Editing a nanobody against a GNAT family acetyltransferase, one mutant at a time

Target, a GNAT family acetyltransferase from Bacteroidota: MDIEQINEEKKGLFKAVEDGKVAGEMTYVWAGPDKLIIDHTEVSPDFSGKGVGKKLVLEAVQYARAKRVKILPLCPFAKSVFDKNPDLQDVLF
Starting nanobody, numbered sequentially along the chain: QVKLQESGGGLVQPGGSLRLSCASSVPLSTFKLLGWYRQAPGKQRELVAGILSDGKLKYADSVKGRFTISRDDAKNTVFLQMNSLTTEDTAVYYCNAIVLINKRAVVYWGQGTQVTVSS

Structure prediction before any mutation:
Amino acid sequence: MDIEQINEEKKGLFKAVEDGKVAGEMTYVWAGPDKLIIDHTEVSPDFSGKGVGKKLVLEAVQYARAKRVKILPLCPFAKSVFDKNPDLQDVLF
Amino acid sequence: QVKLQESGGGLVQPGGSLRLSCASSVPLSTFKLLGWYRQAPGKQRELVAGILSDGKLKYADSVKGRFTISRDDAKNTVFLQMNSLTTEDTAVYYCNAIVLINKRAVVYWGQGTQVTVSS
């Protein structure tokens, strides 16, 4: 599964692709240069139960660590991933 | 639509205090996050303080113990009390608010108010 990122000045997204199909997408918005707000996560029904949503969140975490920024997960799914995974607290806003 | 207006900036001596206000055109309960950022000349805009919708407070390490963020819902106003100011606090201070509209985050900024700490 490959995860692509499109990052623009004020917003961006992560897209999960497997076998030429979009498995899921997670959108975010910048609030200043140091805070990334995850606002929506969507997983294709065809990829349900395969951990696509968690993989998208973990990719955003890796990105935030590299950029030294914090994540505010307003998306309920993304928030649940942070709540269940204490290892990710280093980038949680 | 949403408008944020800062006030209370000015010139102050080191060790002094200022209180910033941010008036909102809508009720503060509308927002998922309310906060203050600042930007010094030649630097990136940085977080100073925030209030999450659950009431949790966040502060930059550089201002902990000196600055206090608060809100008055009846007046639709967010405050930043700044004590023990140093020249390093000189910056334009911006009010910031975040709302979810149709499951998307929308970020609002005020115009900014200048704080200058100089002897």
């Amino acid at each position: 599964m490959d995860i692509e990122q499109i990052n623009e000045e004020k917003k961006g997204l992560f897209k999960a692709v497997e076998d030429g199909k979009v498995a899921g997408e997670m959108t975010y918005v910048w609030a200043g240069p140091d805070k990334l707000i995850i606002d929506h996560t969507e997983v294709s029904p065809d990829f349900s139960g395969k951990g696509v949503g968690k993989k998208l969140v973990l990719e955003a975490v890796q990105y935030a660590r590299a950029k030294r920024v914090k994540i505010l997960p307003l998306c309920p799914f993304a928030k649940s991933v942070f709540d269940k995974n204490p290892d990710l607290q280093d980038v949680l806003f | 639509q949403v408008k944020l207006q800062e006030s209370g900036g000015g010139l102050v001596q080191p060790g002094g205090s200022l209180r910033l206000s941010c008036a909102s055109s809508v009720p503060l309960s509308t927002f998922k996050l309310l906060g203050w950022y600042r930007q010094a000349p030649g630097k990136q805009r940085e977080l100073v303080a925030g209030i999450l919708s659950d009431g949790k407070l966040k502060y930059a390490d550089s201002v902990k113990g000196r600055f206090t963020i608060s809100r008055d819902d009846a007046k639709n106003t967010v405050f930043l009390q700044m004590n023990s100011l140093t020249t390093e606090d000189t910056a334009v201070y911006y009010c910031n608010a975040i709302v979810l509209i149709n499951k998307r985050a929308v970020v609002y900024w005020g115009q900014g108010t200048q704080v200058t700490v100089s002897s």

The structures and binding effects described here are all computed predictions; none has been measured.

1. The first mutant carries Leu34→Val + Lys56→Arg. Leu34 lies in CDR1 and Lys56 in CDR2, and in the starting design, which serves as the first baseline, neither has a steady contact with the target. The mutant is predicted to be a likely tighter binder than the baseline. Arg56 now grazes the target's Phe93, while the binder's Leu52 gains a contact with the target's Leu72 and its Trp109 loses one with Ala31. These small shifts do not clearly explain the gain, and the two edits are not separated. Both carry forward into the new baseline.

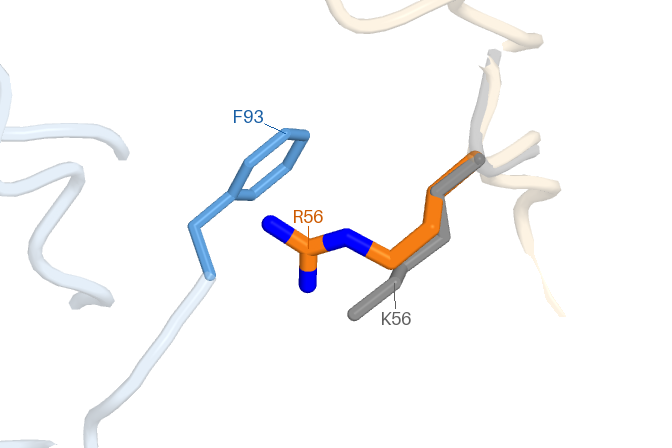
Lys56→Arg near the target's Phe93, with the old side chain in gray, the new one in orange and the target in blue. Only one of the repeated predictions is pictured each time, with dashes for its possible hydrogen bonds; the discussion ignores those that don't recur across predictions.

2. The next mutant combines Leu33→Asp + Lys103→Thr + Arg104→His + Ala105→Val. In the baseline, CDR1 residue Leu33 sits against the target's Lys35, Leu72 and Phe93. The other three are in CDR3: Lys103 lightly touches Asp39 and His40, Arg104 rests on His40, and Ala105 contacts Val29 and Asp39 while its backbone hydrogen-bonds to Asp39. In the model, the mutant looks like a far worse binder than the baseline. Asp33 gains a salt bridge with the target's Lys35 but gives up Leu72 and Phe93, and His104 only brushes Asp39. Val105 keeps the backbone bond and adds Ile37. A charged side chain is probably a poor substitute for Leu33 beside nonpolar Leu72 and Phe93, though four edits share the result. The baseline stays.

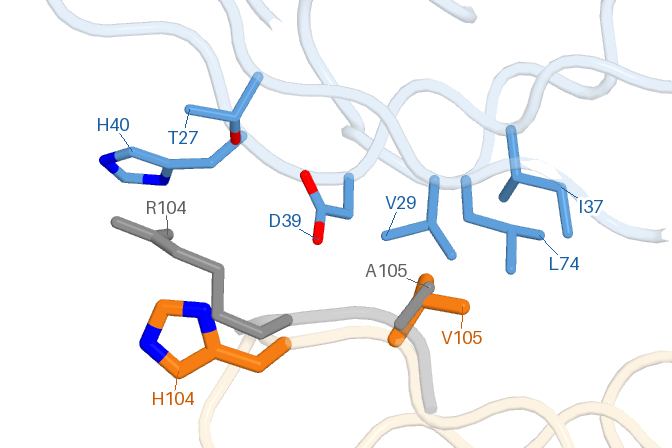
Arg104→His and Ala105→Val beside the target's Val29, Ile37, Asp39 and His40.

3. This mutant has Leu33→Ile + Ile98→His + Arg104→Gly + Val107→Thr. Leu33 and Arg104 have the baseline contacts just described; in CDR3, Ile98 lies against the target's Ile37 and Val107 against Ala31. The mutant's predicted affinity, set against the baseline, comes out behind. The binder settles in a shifted pose: Ile33 and His98 both reach Leu74, Gly104 makes a backbone hydrogen bond to His40, and Thr107 has no steady contact. The binder's Tyr37 also loses its hydrogen bonds to Lys35 and to the backbone of Ala31. Small, polar Thr107 may suit this nonpolar stretch less well than Val, but the edits cannot be told apart. The baseline is unchanged.

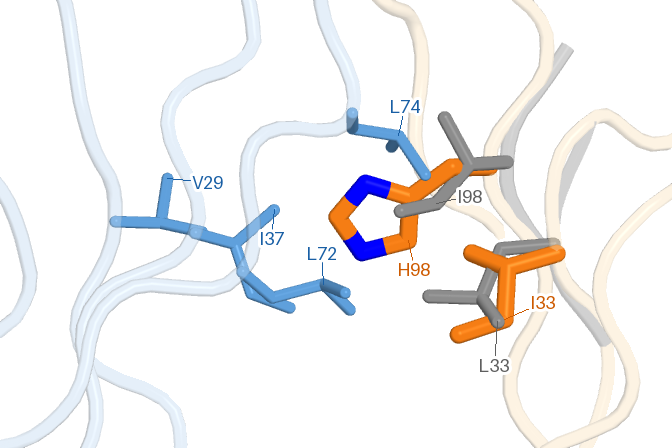
Leu33→Ile and Ile98→His near the target's Ile37, Leu72 and Leu74, with the old binder laid onto the new pose.

4. Here the edits are Ile101→Lys + Val107→Phe, both in CDR3. Ile101 has no steady contact, and Val107 touches the target's Ala31. The mutant is predicted to be a weaker binder than the baseline. In a shifted pose, Phe107 rests on the target's Val29, and the binder's Ile98 finds Leu74, but Leu33 leaves Lys35, Leu72 and Phe93. Arg56 also ends up close to the target's Lys79, and repulsion between those like charges may contribute to the loss. Neither edit is kept.

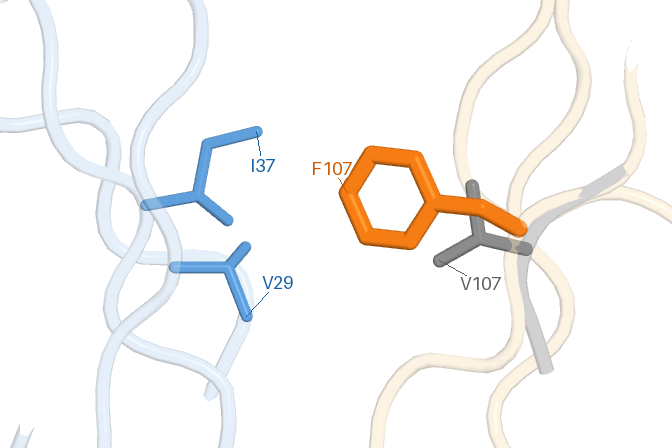
Val107→Phe near the target's Val29 and Ile37, with the old binder laid onto the new pose.

5. Val107→Phe returns, now as Lys32→Asn + Val107→Phe. Lys32, in CDR1, lies along the target's Leu74; Val107 again starts on Ala31. Binding-wise, the mutant is predicted to be impaired. Asn32 still contacts Leu74, and Phe107 again sits on Val29. Leu33 again loses its three target contacts, and Arg56 again comes near Lys79, so the same charge repulsion is a plausible cost. The baseline stays.

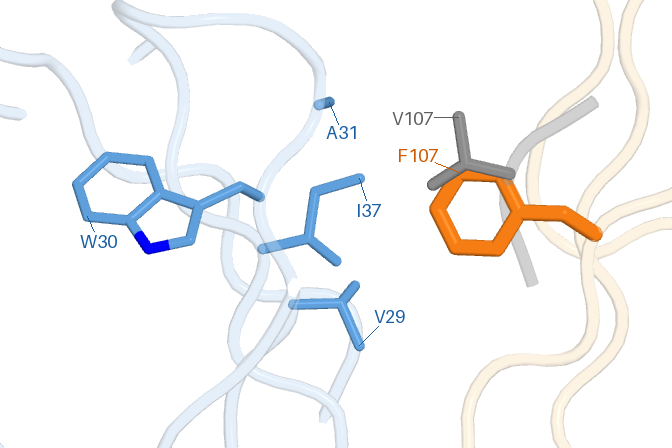
Val107→Phe against the target's Val29, Ala31 and Ile37.

6. Phe107 appears once more, in Lys58→Leu + Ile98→Thr + Ile101→Lys + Val107→Phe. Lys58, in CDR2, lies against the target's Phe93, and its side chain hydrogen-bonds to that residue's backbone. Ile98 contacts Ile37, Val107 contacts Ala31, and Ile101 touches nothing steadily. The predicted effect on binding is favorable. Leu58 gives up the hydrogen bond but meets both Leu72 and Phe93, Thr98 only skims Leu74, and Phe107 sits on Val29. Leu33 loses its contacts here too, so that loss alone does not decide the outcome. A nonpolar Leu58 against nonpolar neighbors probably helps, although no edit is isolated. All four join the baseline.

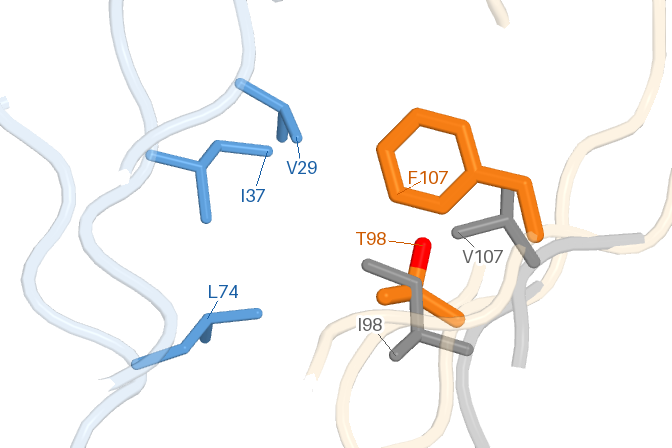
Ile98→Thr and Val107→Phe near the target's Val29, Ile37 and Leu74, with the old binder laid onto the new pose.

7. The mutant Leu52→Phe + Phe107→Trp enlarges two side chains. Leu52, in CDR2, touches the target's Leu72, and Phe107 touches Val29. The mutant is predicted to be a likely much looser binder than the baseline. Yet Phe52 keeps Leu72, and Trp107 keeps Val29 while adding Ile37 and a hydrogen bond to Asp39. Elsewhere, the binder's Lys32 loses Leu74 and its Leu47 loses its side-chain contact with Ala31. The added bulk may strain the fit, but the contacts do not account for so large a drop. The baseline stays.

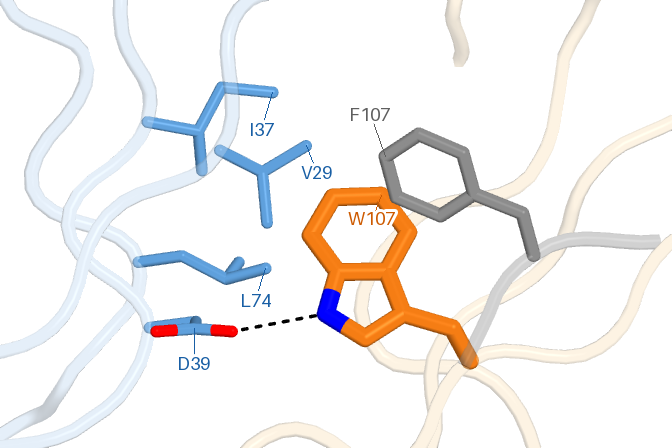
Phe107→Trp beside the target's Val29, Ile37 and Asp39.

8. Two CDR2 edits come next, Asp54→Glu + Leu58→Phe. Asp54 only just reaches the target's Lys79, while Leu58 covers Leu72 and Phe93. In the model, the mutant looks like a better binder than the baseline. Glu54 now lies against Lys79, and Phe58 keeps both of its neighbors. Around them, the binder's Glu46 forms a salt bridge with Lys35, Arg56 reaches Leu92 and Ala60 reaches Phe93. The longer acid at 54 probably meets the positive Lys79 better, though Phe58 may matter as much. Both edits enter the baseline.

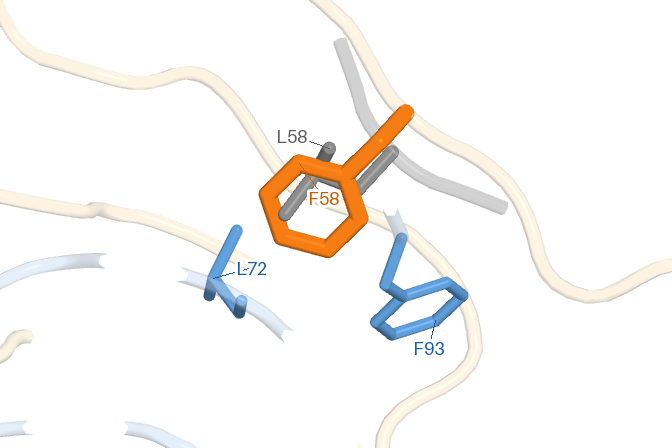
Leu58→Phe against the target's Leu72 and Phe93.

9. The CDR3 mutant Leu100→Met + Arg104→Asp changes two residues that share a neighbor. Leu100 touches the target's Asp39 and Leu74; Arg104 lies on Asp39 and forms a salt bridge with it. The mutant's predicted affinity, set against the baseline, comes out far behind. The model finds no pose it can trust, so there are no new contacts to read. Asp104 would put a negative charge where Arg104 met the target's negative Asp39, a likely source of trouble. Neither edit is kept.

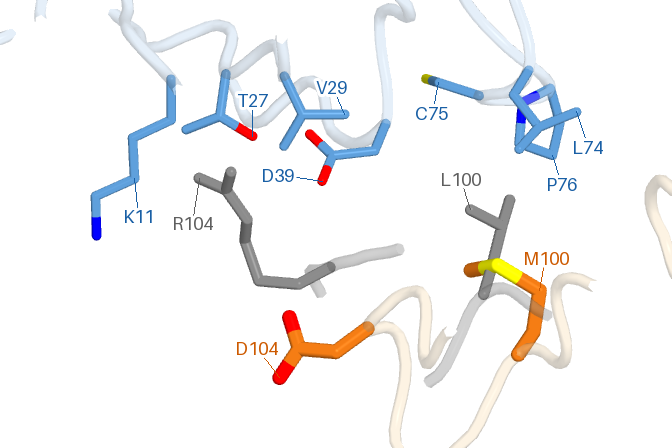
Leu100→Met and Arg104→Asp near the target's Asp39 and Leu74, with the mutant laid onto the earlier pose.

10. This mutant joins Lys32→Glu + Arg56→Val + Phe58→Tyr + Phe107→Gln. In the baseline, Lys32 touches the target's Leu74, Arg56 touches Leu92 and hydrogen-bonds through its side chain to the backbone of Phe93, Phe58 covers Leu72 and Phe93, and Phe107 covers Val29. The mutant is predicted to be a far weaker binder than the baseline. Again the predicted placement is unreliable. Val56 has no side-chain group able to replace Arg56's hydrogen bond, which may be part of the cost, but the four edits are not separated. The baseline stays.

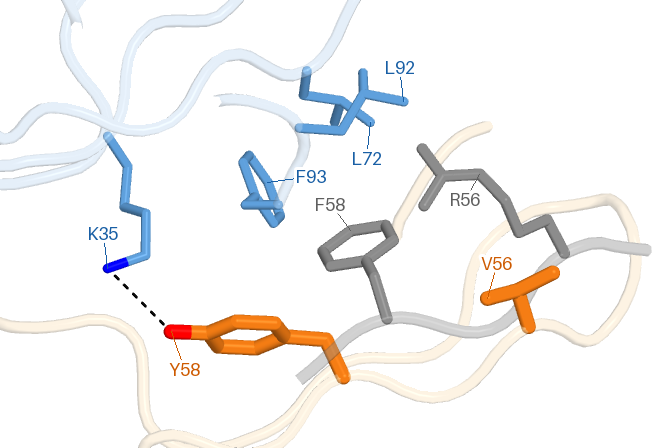
Arg56→Val and Phe58→Tyr near the target's Leu72, Leu92 and Phe93.

11. Leu100→Arg + Arg104→Met returns to the pair beside the target's Asp39. Leu100 contacts Asp39 and Leu74, and Arg104 holds its salt bridge with Asp39. Binding-wise, the mutant is predicted to be severely impaired, and the model does not settle on a dependable pose. Met104 is uncharged and cannot form that salt bridge, a likely contributor; Arg100 brings a positive charge back to the region, but apparently without making up for it. The baseline is unchanged.

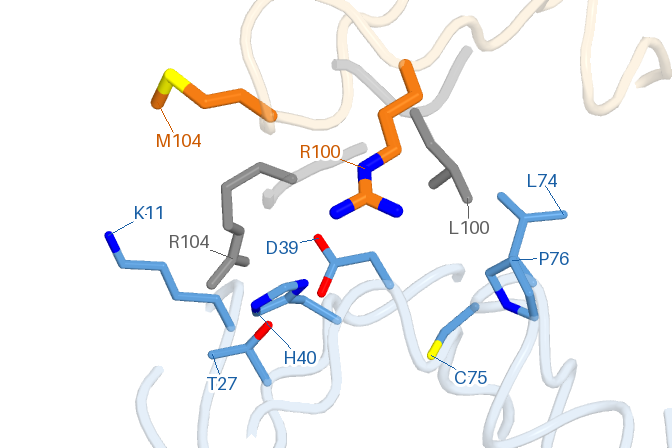
Leu100→Arg and Arg104→Met near the target's Asp39, His40 and Leu74, with the mutant laid onto the earlier pose.

12. Four edits arrive together: Lys32→Met + Leu33→Val + Phe58→Trp + Leu100→Tyr. Lys32 touches the target's Leu74, Leu33 now only skims Leu72 and Leu74, Phe58 covers Leu72 and Phe93, and Leu100 meets Asp39 and Leu74. The predicted effect on binding is strongly unfavorable. With no trustworthy pose, the contacts cannot show which edit is responsible. The baseline stays.

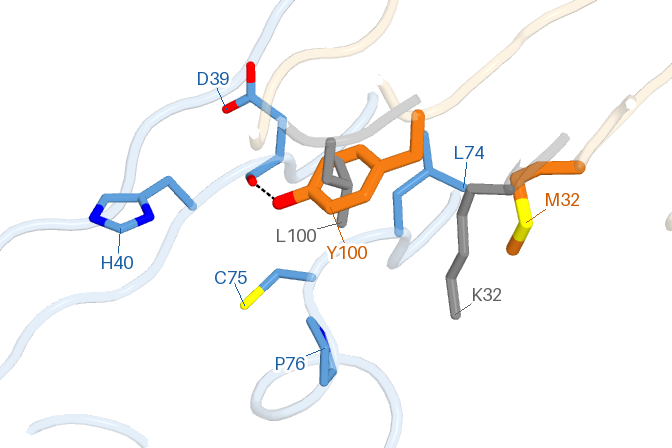
Lys32→Met and Leu100→Tyr near the target's Asp39, Leu74 and Pro76.

13. The mutant Lys32→Arg + Ala105→Met pairs CDR1 with CDR3. Lys32 touches the target's Leu74; Ala105 contacts Asp39 and hydrogen-bonds to it through its backbone. The mutant is predicted to be a likely far looser binder than the baseline. The pose shifts, Arg32 finds no steady contact, and Met105 moves to Leu74, losing the bond to Asp39. The binder's Leu100 also leaves Asp39, and its Ala60 leaves Phe93. Met is much larger than Ala, and that bulk may be what disturbs the fit. Neither edit is kept.

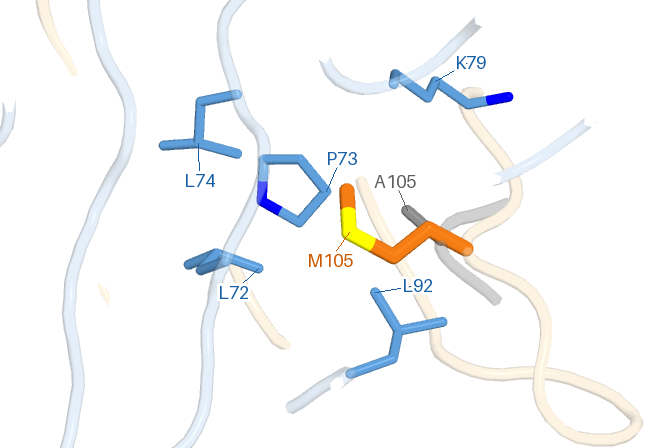
Ala105→Met near the target's Leu72 and Leu74, with the old binder laid onto the new pose.

14. Leu33→Pro + Thr98→Ser alters two residues with only light contacts: Leu33 with the target's Leu72 and Leu74, Thr98 with Leu74. In the model, the mutant looks like a far worse binder than the baseline. No reliable pose emerges, and contacts this faint do not explain so large a loss. The baseline stays.

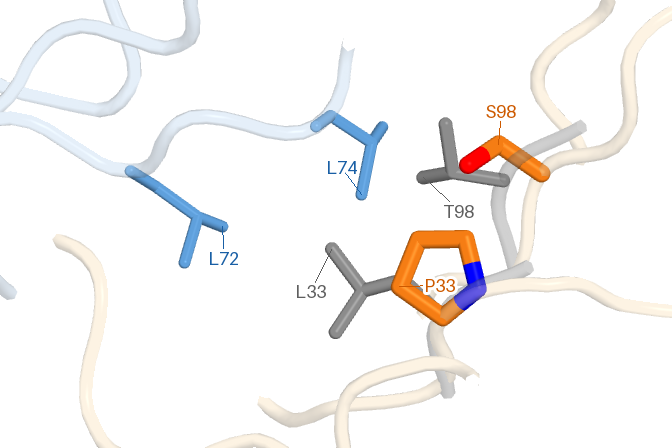
Leu33→Pro and Thr98→Ser near the target's Leu72 and Leu74, with the mutant laid onto the earlier pose.

15. Glu54→Asp + Phe107→Val restores the starting residue at both positions. Glu54 lies against the target's Lys79 and Phe107 against Val29. The mutant's predicted affinity, set against the baseline, comes out far behind. The pose shifts: Val107 returns to Ala31 and Leu33 regains Lys35, Leu72 and Phe93, but Asp54 has no steady contact and the binder's Glu46 loses its salt bridge with Lys35. The shorter Asp54 probably cannot reach Lys79 as Glu does, though Val107 shares the result. The baseline is unchanged.

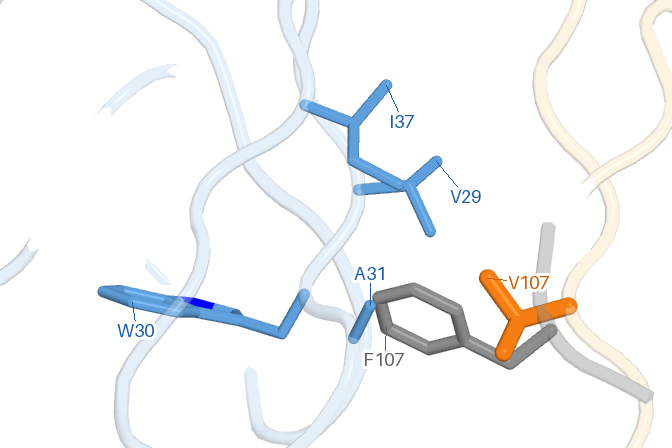
Phe107→Val near the target's Val29, Ala31 and Ile37, with the old binder laid onto the new pose.

16. The mutant Leu33→Gln + Leu100→Phe again pairs CDR1 with CDR3. Leu33 skims the target's Leu72 and Leu74, while Leu100 touches Asp39 and Leu74. The mutant is predicted to be a far weaker binder than the baseline. Gln33 keeps only a faint touch on Leu74, and Phe100 moves to Cys75 and Pro76. Glu54 gains a salt bridge with Lys79, but Lys32 loses Leu74, Leu52 loses Leu72 and Ala60 loses Phe93. The larger Phe100 may no longer fit where Leu100 did. Neither edit is kept.

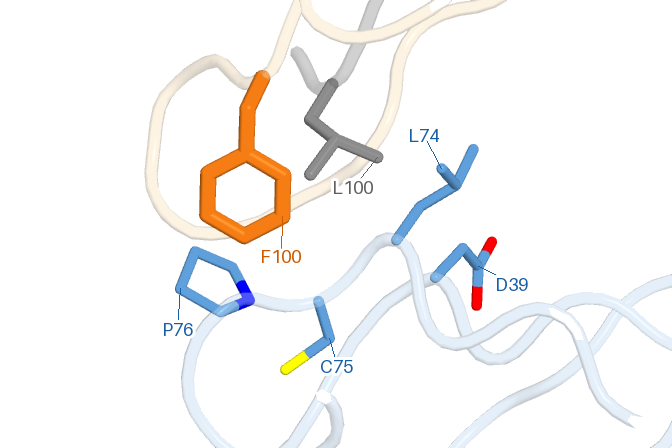
Leu100→Phe near the target's Asp39, Leu74, Cys75 and Pro76.

The best design is therefore the mutant from trial 8, predicted to bind far better than the starting nanobody. It differs by Leu34→Val, Asp54→Glu, Lys56→Arg, Lys58→Phe, Ile98→Thr, Ile101→Lys and Val107→Phe.

Best design: QVKLQESGGGLVQPGGSLRLSCASSVPLSTFKLVGWYRQAPGKQRELVAGILSEGRLFYADSVKGRFTISRDDAKNTVFLQMNSLTTEDTAVYYCNATVLKNKRAVFYWGQGTQVTVSS

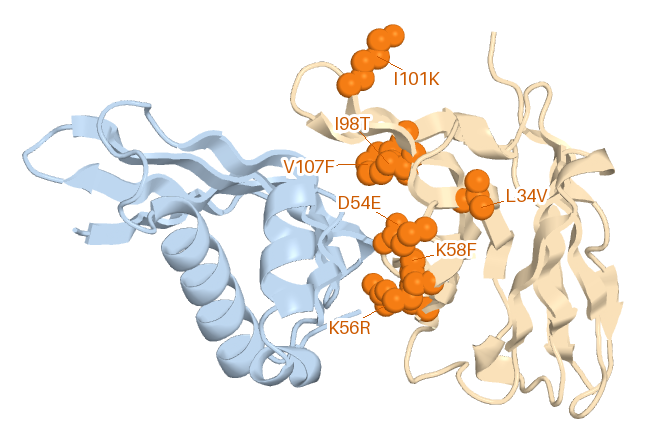
The whole complex, with the target in pale blue, the binder in pale orange and the side chains that differ from the start as orange spheres.

What this target wants from a binder

The predictions favor a nonpolar CDR2 residue at 58, facing the target's Leu72 and Phe93: Leu and then Phe arrive with gains. Tyr and Trp appear only in failing groups, so neither is judged alone. Nearby, they favor Glu at 54 to meet Lys79, and Arg at 56 to reach Leu92 and the backbone of Phe93.

In CDR3, they favor a positive residue at 104 opposite the target's Asp39. His, Gly, Asp and Met all appear in losing mutants, always with other edits. Position 105 seems to want a small residue whose backbone can bond to Asp39: Val keeps that bond and Met loses it, though both mutants fare far worse. Leu at 100 is the safest choice, since Met, Arg, Tyr and Phe all come with large losses.

Phe at 107 suits the target's Val29 only in the right company: it appears in two losing mutants before a winning one. In CDR1, keeping Lys32 and Leu33 is prudent because every mutant that changes either one loses, but the contacts do not fully say why.

Above all, the predictions advise against removing the positive charge facing Asp39, adding bulk at 105 or changing several contact residues at once.